# A nanobody against the helical face of a TetR/AcrR regulator

A helix-borne tryptophan, with a tyrosine and a leucine nearby, marked this site on a TetR/AcrR family transcriptional regulator from Rhodobacterales. The binder was a nanobody. All structures and outcomes here came from computational prediction and assessment of the interface, with nothing measured.

Target sequence: MKSVVPDPLSAEDADPRRAAILTAATEVFARYGFKRTSMEDIASAAGLSRTALYQYYRSKQDIFRSLVGWYFGQVVTRVETALEPGLPPERALAAAFAAKLGPEMRLLLDSPHGEELMDGGFDAASDLVAEGERRVATLLEQWLLNEAGAGRITLPDDDAAALAAMMVAALHGLKMTPGIGYDPLLASMGRLAALFGRGLRP

Starting nanobody: QVQLVESGGGMVQPGGSLRLSCAASGFTFRDYWFSWVRRAPGKGPEWVSTIFPSGKLKNYADSVKGRFTISRDNAKNTLYLQMNSLKPEDTALYYCAAGLLFSSPRHWGQGTQVTVSS

The two are predicted to dock like this:
Amino acid sequence: MKSVVPDPLSAEDADPRRAAILTAATEVFARYGFKRTSMEDIASAAGLSRTALYQYYRSKQDIFRSLVGWYFGQVVTRVETALEPGLPPERALAAAFAAKLGPEMRLLLDSPHGEELMDGGFDAASDLVAEGERRVATLLEQWLLNEAGAGRITLPDDDAAALAAMMVAALHGLKMTPGIGYDPLLASMGRLAALFGRGLRP
Amino acid sequence: QVQLVESGGGMVQPGGSLRLSCAASGFTFRDYWFSWVRRAPGKGPEWVSTIFPSGKLKNYADSVKGRFTISRDNAKNTLYLQMNSLKPEDTALYYCAAGLLFSSPRHWGQGTQVTVSS
């Protein structure tokens, strides 16, 4: 019998219990910080006994890794949906760049430990972050190739992969701005989309 | 089936108060984040406020901070927006929206009209 390894970045709805645990953990991490959060805090927030929680996850590090996988799974899905064929390039890129931010990110960025959650806990899941960013870059590359093949854009140097990687790196750099709030971040993403989009006009 | 039903809108004078409700059914309310979004005449949608499942994390648009309070009662599957010190600029159709973490909202209500005029 052939074993199927689950996609670590799956966007499909997981077991409702796992989704509830990840949501509760996000709230607790955002309120108290990753380092100060215990498995007991997460179990309580999720409405589970400590024993029941341990049947799903071995540690808060495991929970955080699953959370990062779930986050990037959603990001990949939203970006794929936003990159519609035939849109003006500025509009398609603006939608795709904004799709990396979920609407709840407003709350997380303004929460007591939201910035810490983005910075300090992220190291524990760096491989999942890299995989998620690679998938976003692949979606952008595919969109660039399709639009150029249809004559709707012109690639500056015929290297869609390099341009897609550059877009992802630029978005990463904006997110790393200390103390950035949701609205300034979204506005900066829009400005990048406009600059990239104008550069792609035939 | 899945429903979000807003109520509590109406006409009110500037400086007045209203309390909006959003009654939910057909899904597991306590697992969802909720937002209030409004649409003024001739304008696009404007985010007002968001609340996380526990009710402990919430935030507001700058234009409504200190005047509006979002809350939820997970036992009654109901979301609320208490609106105080209302201004003519708050005139809009107010929607509740529900989503799972990191995703686009899955469910929207039909909206309730708030009109602030002297």

Residues were numbered sequentially along each chain, without an antibody scheme. That tryptophan, target Trp70, met Leu101 of the binder's CDR3, while binder Phe102 lay against target Leu67, Tyr71, Gln74 and Glu104. CDR2 covered target Glu27, Arg31 and Leu107. Each mutant was made from and compared with the baseline, the best design up to that point.

## The aromatic contacts and the CDR2 turn

The first mutant combined Trp33Leu, Ser54Phe and Phe102Ser, and the modelled interaction got much weaker. Binder Trp33 had rested on target Pro103, Ser54 had hydrogen-bonded to target Glu27, and Phe102 had supplied a ring beside target Tyr71. No reliable pose emerged, and any of these changes could have been responsible.

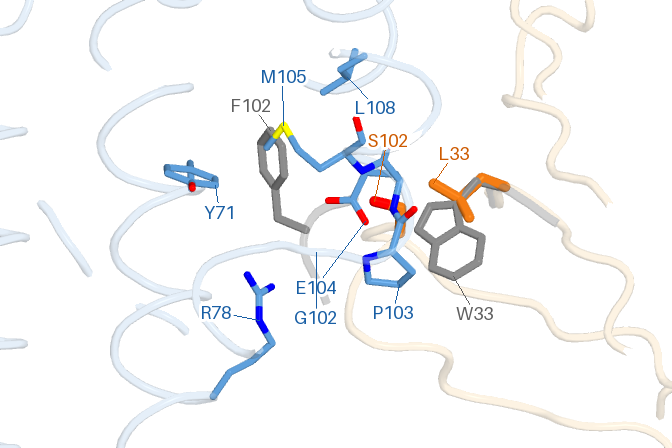
Phe102Ser and Trp33Leu are overlaid on the earlier pose near target Tyr71, Pro103 and Glu104, with old side chains gray, new ones orange and target residues blue. The close-ups each come from a single predicted structure, whose polar contacts are dashed; the text goes by what most predictions agree on, which may be fewer bonds.

Phe52Leu in CDR2 strengthened the modelled interaction and became the baseline. The leucine kept the ring's contacts with target Glu27 and Leu107 but gave up Glu104 and Leu108. Elsewhere, binder Leu100 reached target Ala19 and Leu101 gained a backbone hydrogen bond to target Thr23, while Trp33 left target Pro103 and Leu101 left target Thr26. The smaller side chain may have let CDR3 settle differently.

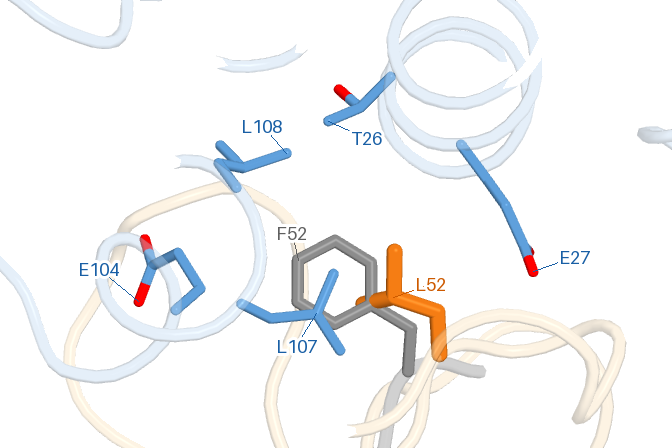
Phe52Leu is shown with target Glu27, Glu104, Leu107 and Leu108.

With Pro53Ile, Ser54Gln and Arg106Met, the modelled interaction became far weaker. Binder Pro53 had touched target Thr23, Ser54 had hydrogen-bonded to target Glu27, and the binder's Arg106 had formed a salt bridge with target Asp13. The mutant could not be placed with confidence. A rigid proline and a short serine may suit this turn, although removing the charge could also have mattered.

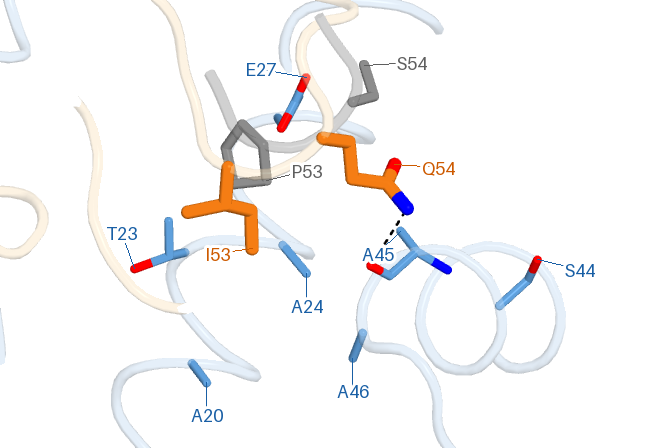
Ser54Gln and Pro53Ile are shown near target Thr23, Ala24 and Glu27.

## CDR3 and the Trp70 patch

Lys56Val, Leu101Ile and Ser103Asp together made the modelled interaction stronger, and all were carried forward. Binder Val56 still touched target Arg31, without lysine's positive charge beside it. Ile101 traded target Ala19 for Leu67, keeping Leu22, Trp70 and the backbone bond to Thr23. Asp103 hydrogen-bonded to target Gln74, which serine had only grazed. Each change plausibly helped, but none was isolated.

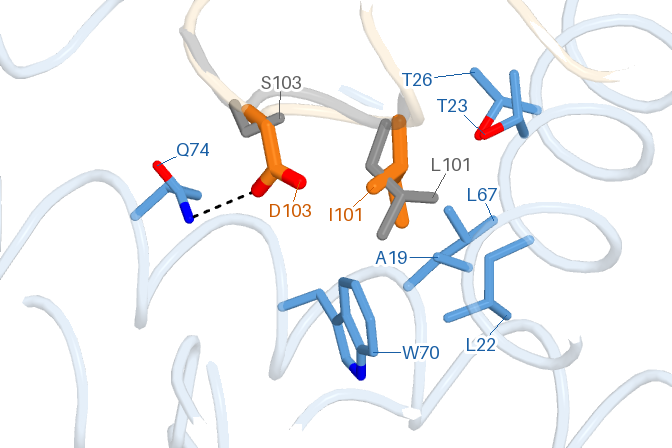
Leu101Ile and Ser103Asp are shown with target Leu22, Thr23, Leu67, Trp70 and Gln74.

Phe102Gly alone left the modelled interaction much weaker. The ring had lain against target Leu67, Trp70, Tyr71 and Glu104, and without it there was no dependable pose. Glycine offers no side chain to cover this largely hydrophobic patch and also loosens a loop, so Phe102 probably served as an anchor.

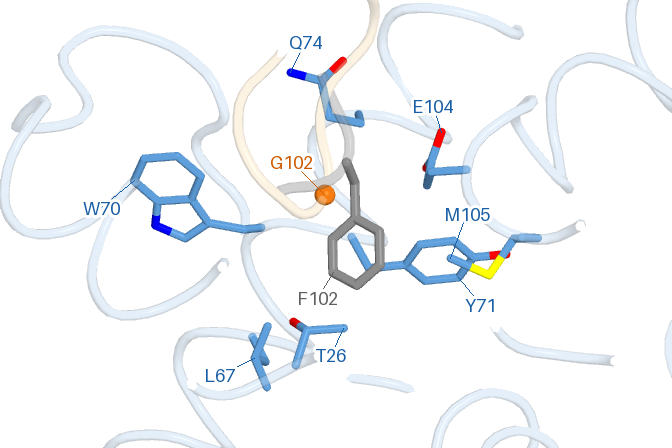
Phe102Gly is overlaid on the earlier pose beside target Leu67, Trp70, Tyr71 and Glu104.

## CDR2 along Glu27 and Arg31

Leu57Ile weakened the modelled interaction. The isoleucine retained leucine's contacts with target Glu27, Ala30, Arg31 and Leu107 and added Ser111, so the contacts did not explain the decline. The baseline kept leucine.

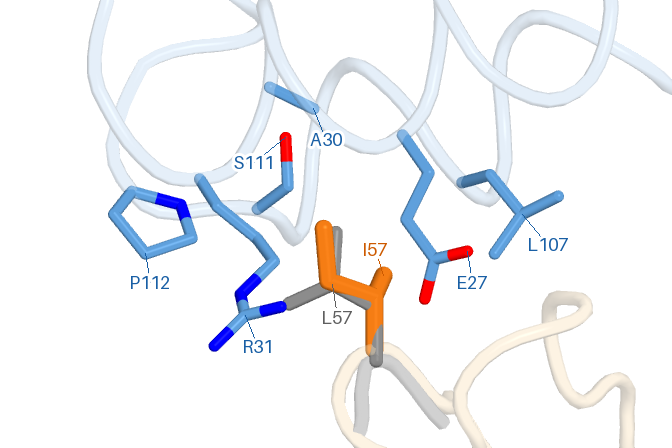
Leu57Ile is shown among target Glu27, Ala30, Arg31, Leu107 and Ser111.

A mutant carrying Leu52Phe, Leu57Ile and Phe102Gly gave a far weaker modelled interaction. The nanobody took a different pose, with Phe52 on target Val28, Tyr32, Asp41 and Ala45, and Ile57 on target Glu27 and Val28. Gly102 left the aromatic patch for a backbone hydrogen bond to target Asp41. Each of these residues had already fared worse in a single comparison, and the new contacts did not compensate.

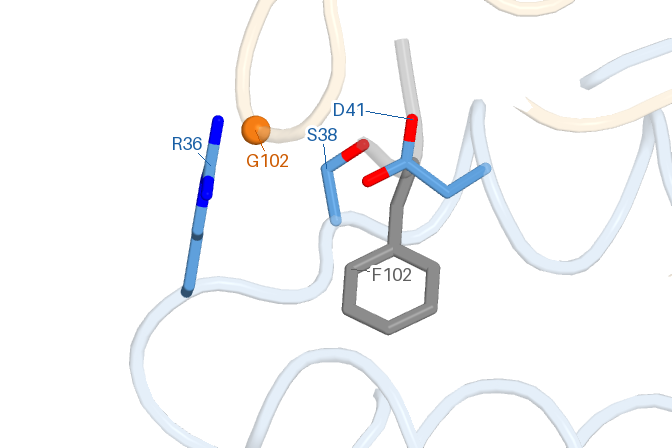
Phe102Gly is shown near target Arg36, Ser38 and Asp41, with the old binder overlaid on the new pose.

After Val56Glu, the modelled interaction was much weaker. A negative charge beside target Arg31 might look attractive, but the glutamate only rested against it, as valine had, with no salt bridge. Meanwhile, binder Ile101 shifted from target Leu67 and Trp70 to Thr23, Thr26 and Glu104. Repulsion from nearby target Glu27 may have disturbed the fit.

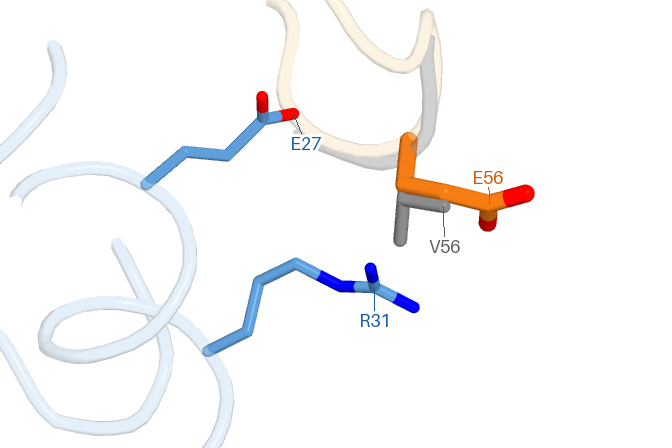
Val56Glu is shown with target Glu27 and Arg31.

## The CDR1 edge and neighboring loops

Arg30Tyr, Val56Ile and Phe102Val sharply weakened the modelled interaction. Binder Arg30 had only skimmed target Ala45, Ala46 and Gly47, Val56 had met target Arg31, and Phe102 had covered the aromatic patch. No convincing pose remained. Valine may be too short to replace the ring, though the accompanying mutations prevented a firm attribution.

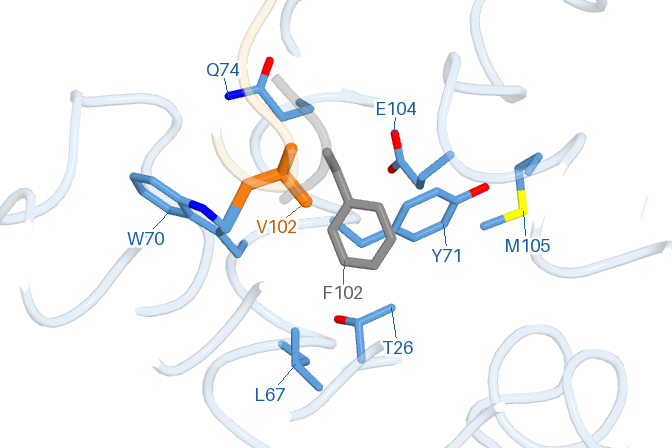
Phe102Val is shown with target Leu67, Trp70, Tyr71 and Glu104.

Combining Leu52Ile, Leu57Trp and Leu100Asn made the modelled interaction far weaker. Both CDR2 leucines had touched target Glu27 and Leu107, and binder Leu100 had rested on target Ala19. The new placement was uncertain. Crowding by tryptophan, altered branching at position 52 and a polar amide facing alanine were all possible causes.

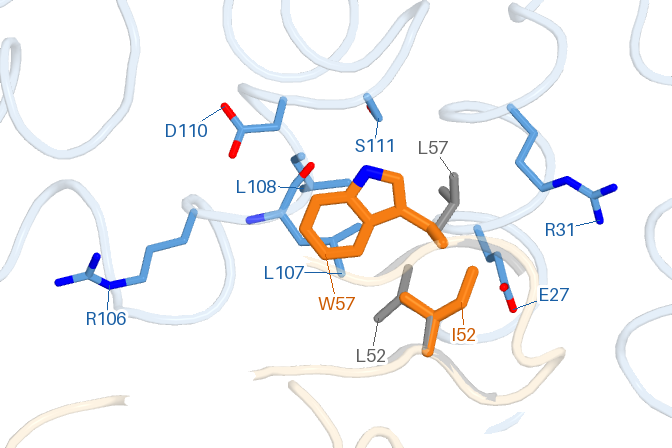
Leu57Trp and Leu52Ile are overlaid on the earlier pose near target Glu27, Arg31 and Leu107.

The single CDR1 mutation Asp31Leu produced a much weaker modelled interaction. Either side chain touched target Ala20, so the local contact explained little. Farther away, binder Leu57 lost target Ala30, and Ile101 exchanged target Leu67 for Thr26. The aspartate may have helped position the loops indirectly.

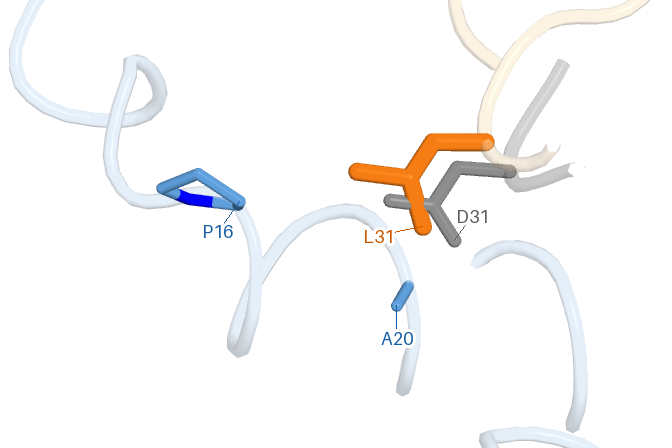
Asp31Leu is shown beside target Pro16 and Ala20.

## The Ser111 loop and the Thr23 helix

With Leu57Ile, Ile101Val and Ser104Pro, the modelled interaction got stronger, and this mutant became the baseline. Binder Ile57 kept leucine's contacts and extended to target Ser111 and Pro112. Val101 swapped target Leu67 for Ala19 while holding Leu22, Trp70 and the backbone bond to Thr23. Pro104, like serine, only brushed target Gln74, and binder Thr50 lost target Leu107.

Because Leu57Ile had been unfavorable alone, the gain presumably depended on the CDR3 mutations or on the combination. Proline may have stiffened the loop, but that was not tested separately.

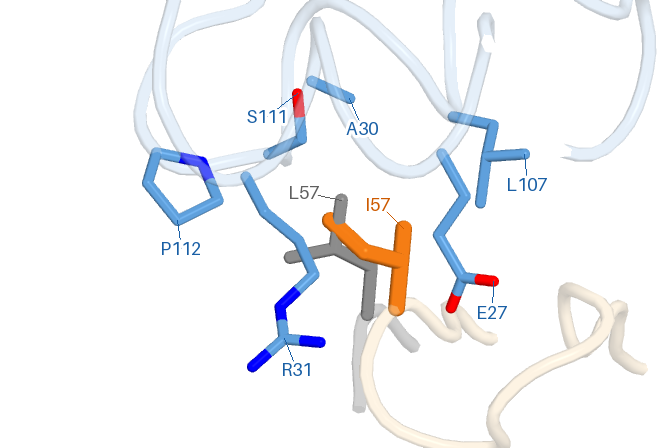
Leu57Ile is shown with target Arg31, Leu107, Ser111 and Pro112.

Asp31Leu, Phe34Met and Val101Ile greatly weakened the modelled interaction. Binder residue 31 moved from target Ala20 to Ala46, while residue 34 had no consistent target contact in either form. Ile101 lay on target Thr23 and Thr26, losing Ala19, Leu22, Trp70 and the backbone bond. Binder Pro53 also left target Thr23, although Thr50 regained target Leu107. Asp31Leu was a reasonable suspect, since it had hurt alone and Ile101 had belonged to an earlier baseline.

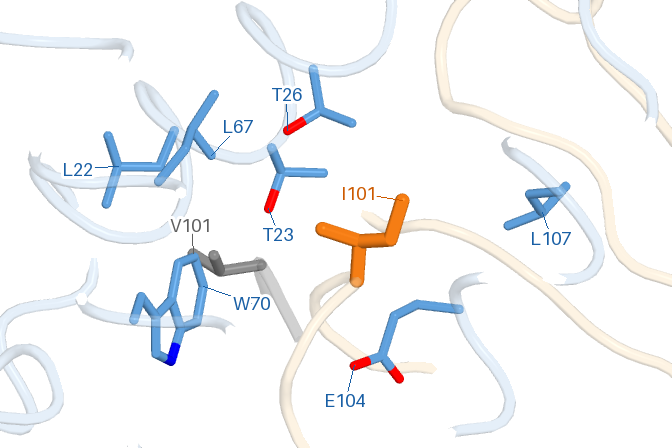
Val101Ile is shown with target Leu22, Thr23, Thr26 and Trp70.

When Asp31Leu and Val101Ile came with Phe102Gly, the modelled interaction grew far weaker. The baseline's contacts with target Ala20, Thr23 and the aromatic patch gave way to an uncertain pose. This agreed with the separate effects of Asp31Leu and Phe102Gly and said little about isoleucine.

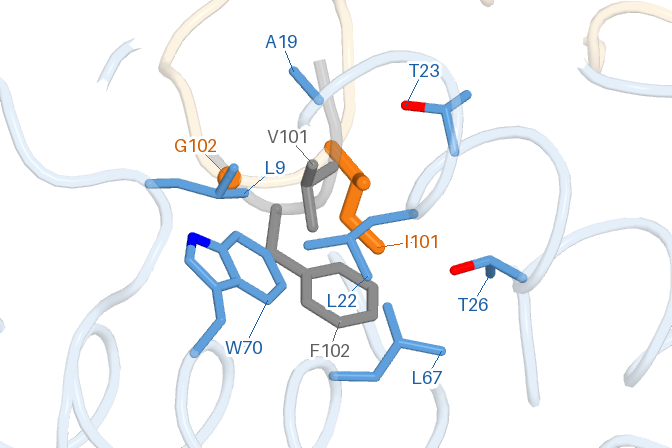
Val101Ile and Phe102Gly are shown near target Ala19, Leu22, Leu67 and Trp70.

Val101Ile, Phe102Asn and Pro104Ala yielded a much weaker modelled interaction. Binder Val101 and Phe102 had both leaned on target Trp70, with Pro104 just reaching target Gln74, and no trustworthy pose replaced that arrangement. A small polar amide was probably a poor substitute for the ring, though losing proline's rigidity could have contributed.

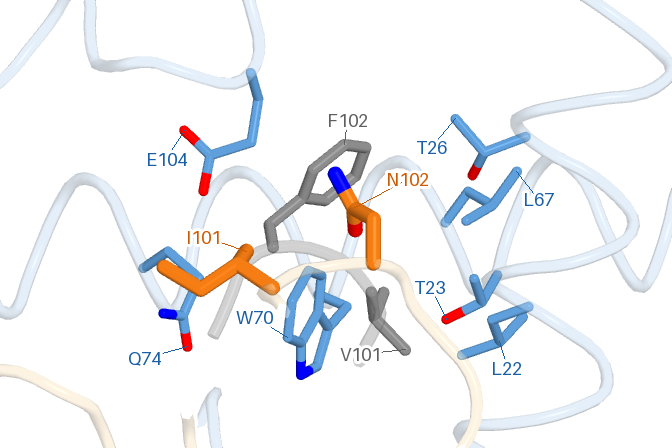
Phe102Asn and Val101Ile are shown with target Leu22, Leu67, Trp70 and Glu104.

## The whole interface

The best design carried Phe52Leu, Lys56Val, Leu57Ile, Leu101Val, Ser103Asp and Ser104Pro. Its modelled interaction was much stronger than the starting nanobody's, with moderate confidence in the predicted interface.

Final sequence: QVQLVESGGGMVQPGGSLRLSCAASGFTFRDYWFSWVRRAPGKGPEWVSTILPSGVIKNYADSVKGRFTISRDNAKNTLYLQMNSLKPEDTALYYCAAGLVFDPPRHWGQGTQVTVSS

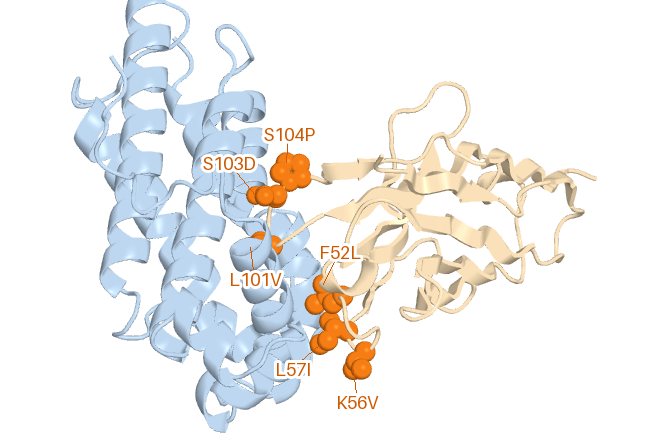
The final complex is shown with the target pale blue, the binder pale orange and side chains that differ from the start as orange spheres.

In CDR3, the predictions favored phenylalanine at binder position 102 against target Leu67, Trp70, Tyr71 and Glu104. Every mutant that replaced it fared far worse, although no other aromatic was tried. Beside it, they favored an aliphatic residue at 101 with its backbone bonded to target Thr23. Binder Asp103, hydrogen-bonded to target Trp70 and Gln74, and Pro104 were supported only as parts of combinations.

In CDR2, the favored pattern was leucine over phenylalanine at 52, the retained Pro53 and Ser54 facing target Thr23 and Glu27, and a compact neutral residue at 56 beside target Arg31. Position 57 suited leucine or isoleucine, depending on the accompanying mutations. The predictions argued against small or polar replacements at binder position 102, glutamate at 56, and leucine in place of Asp31.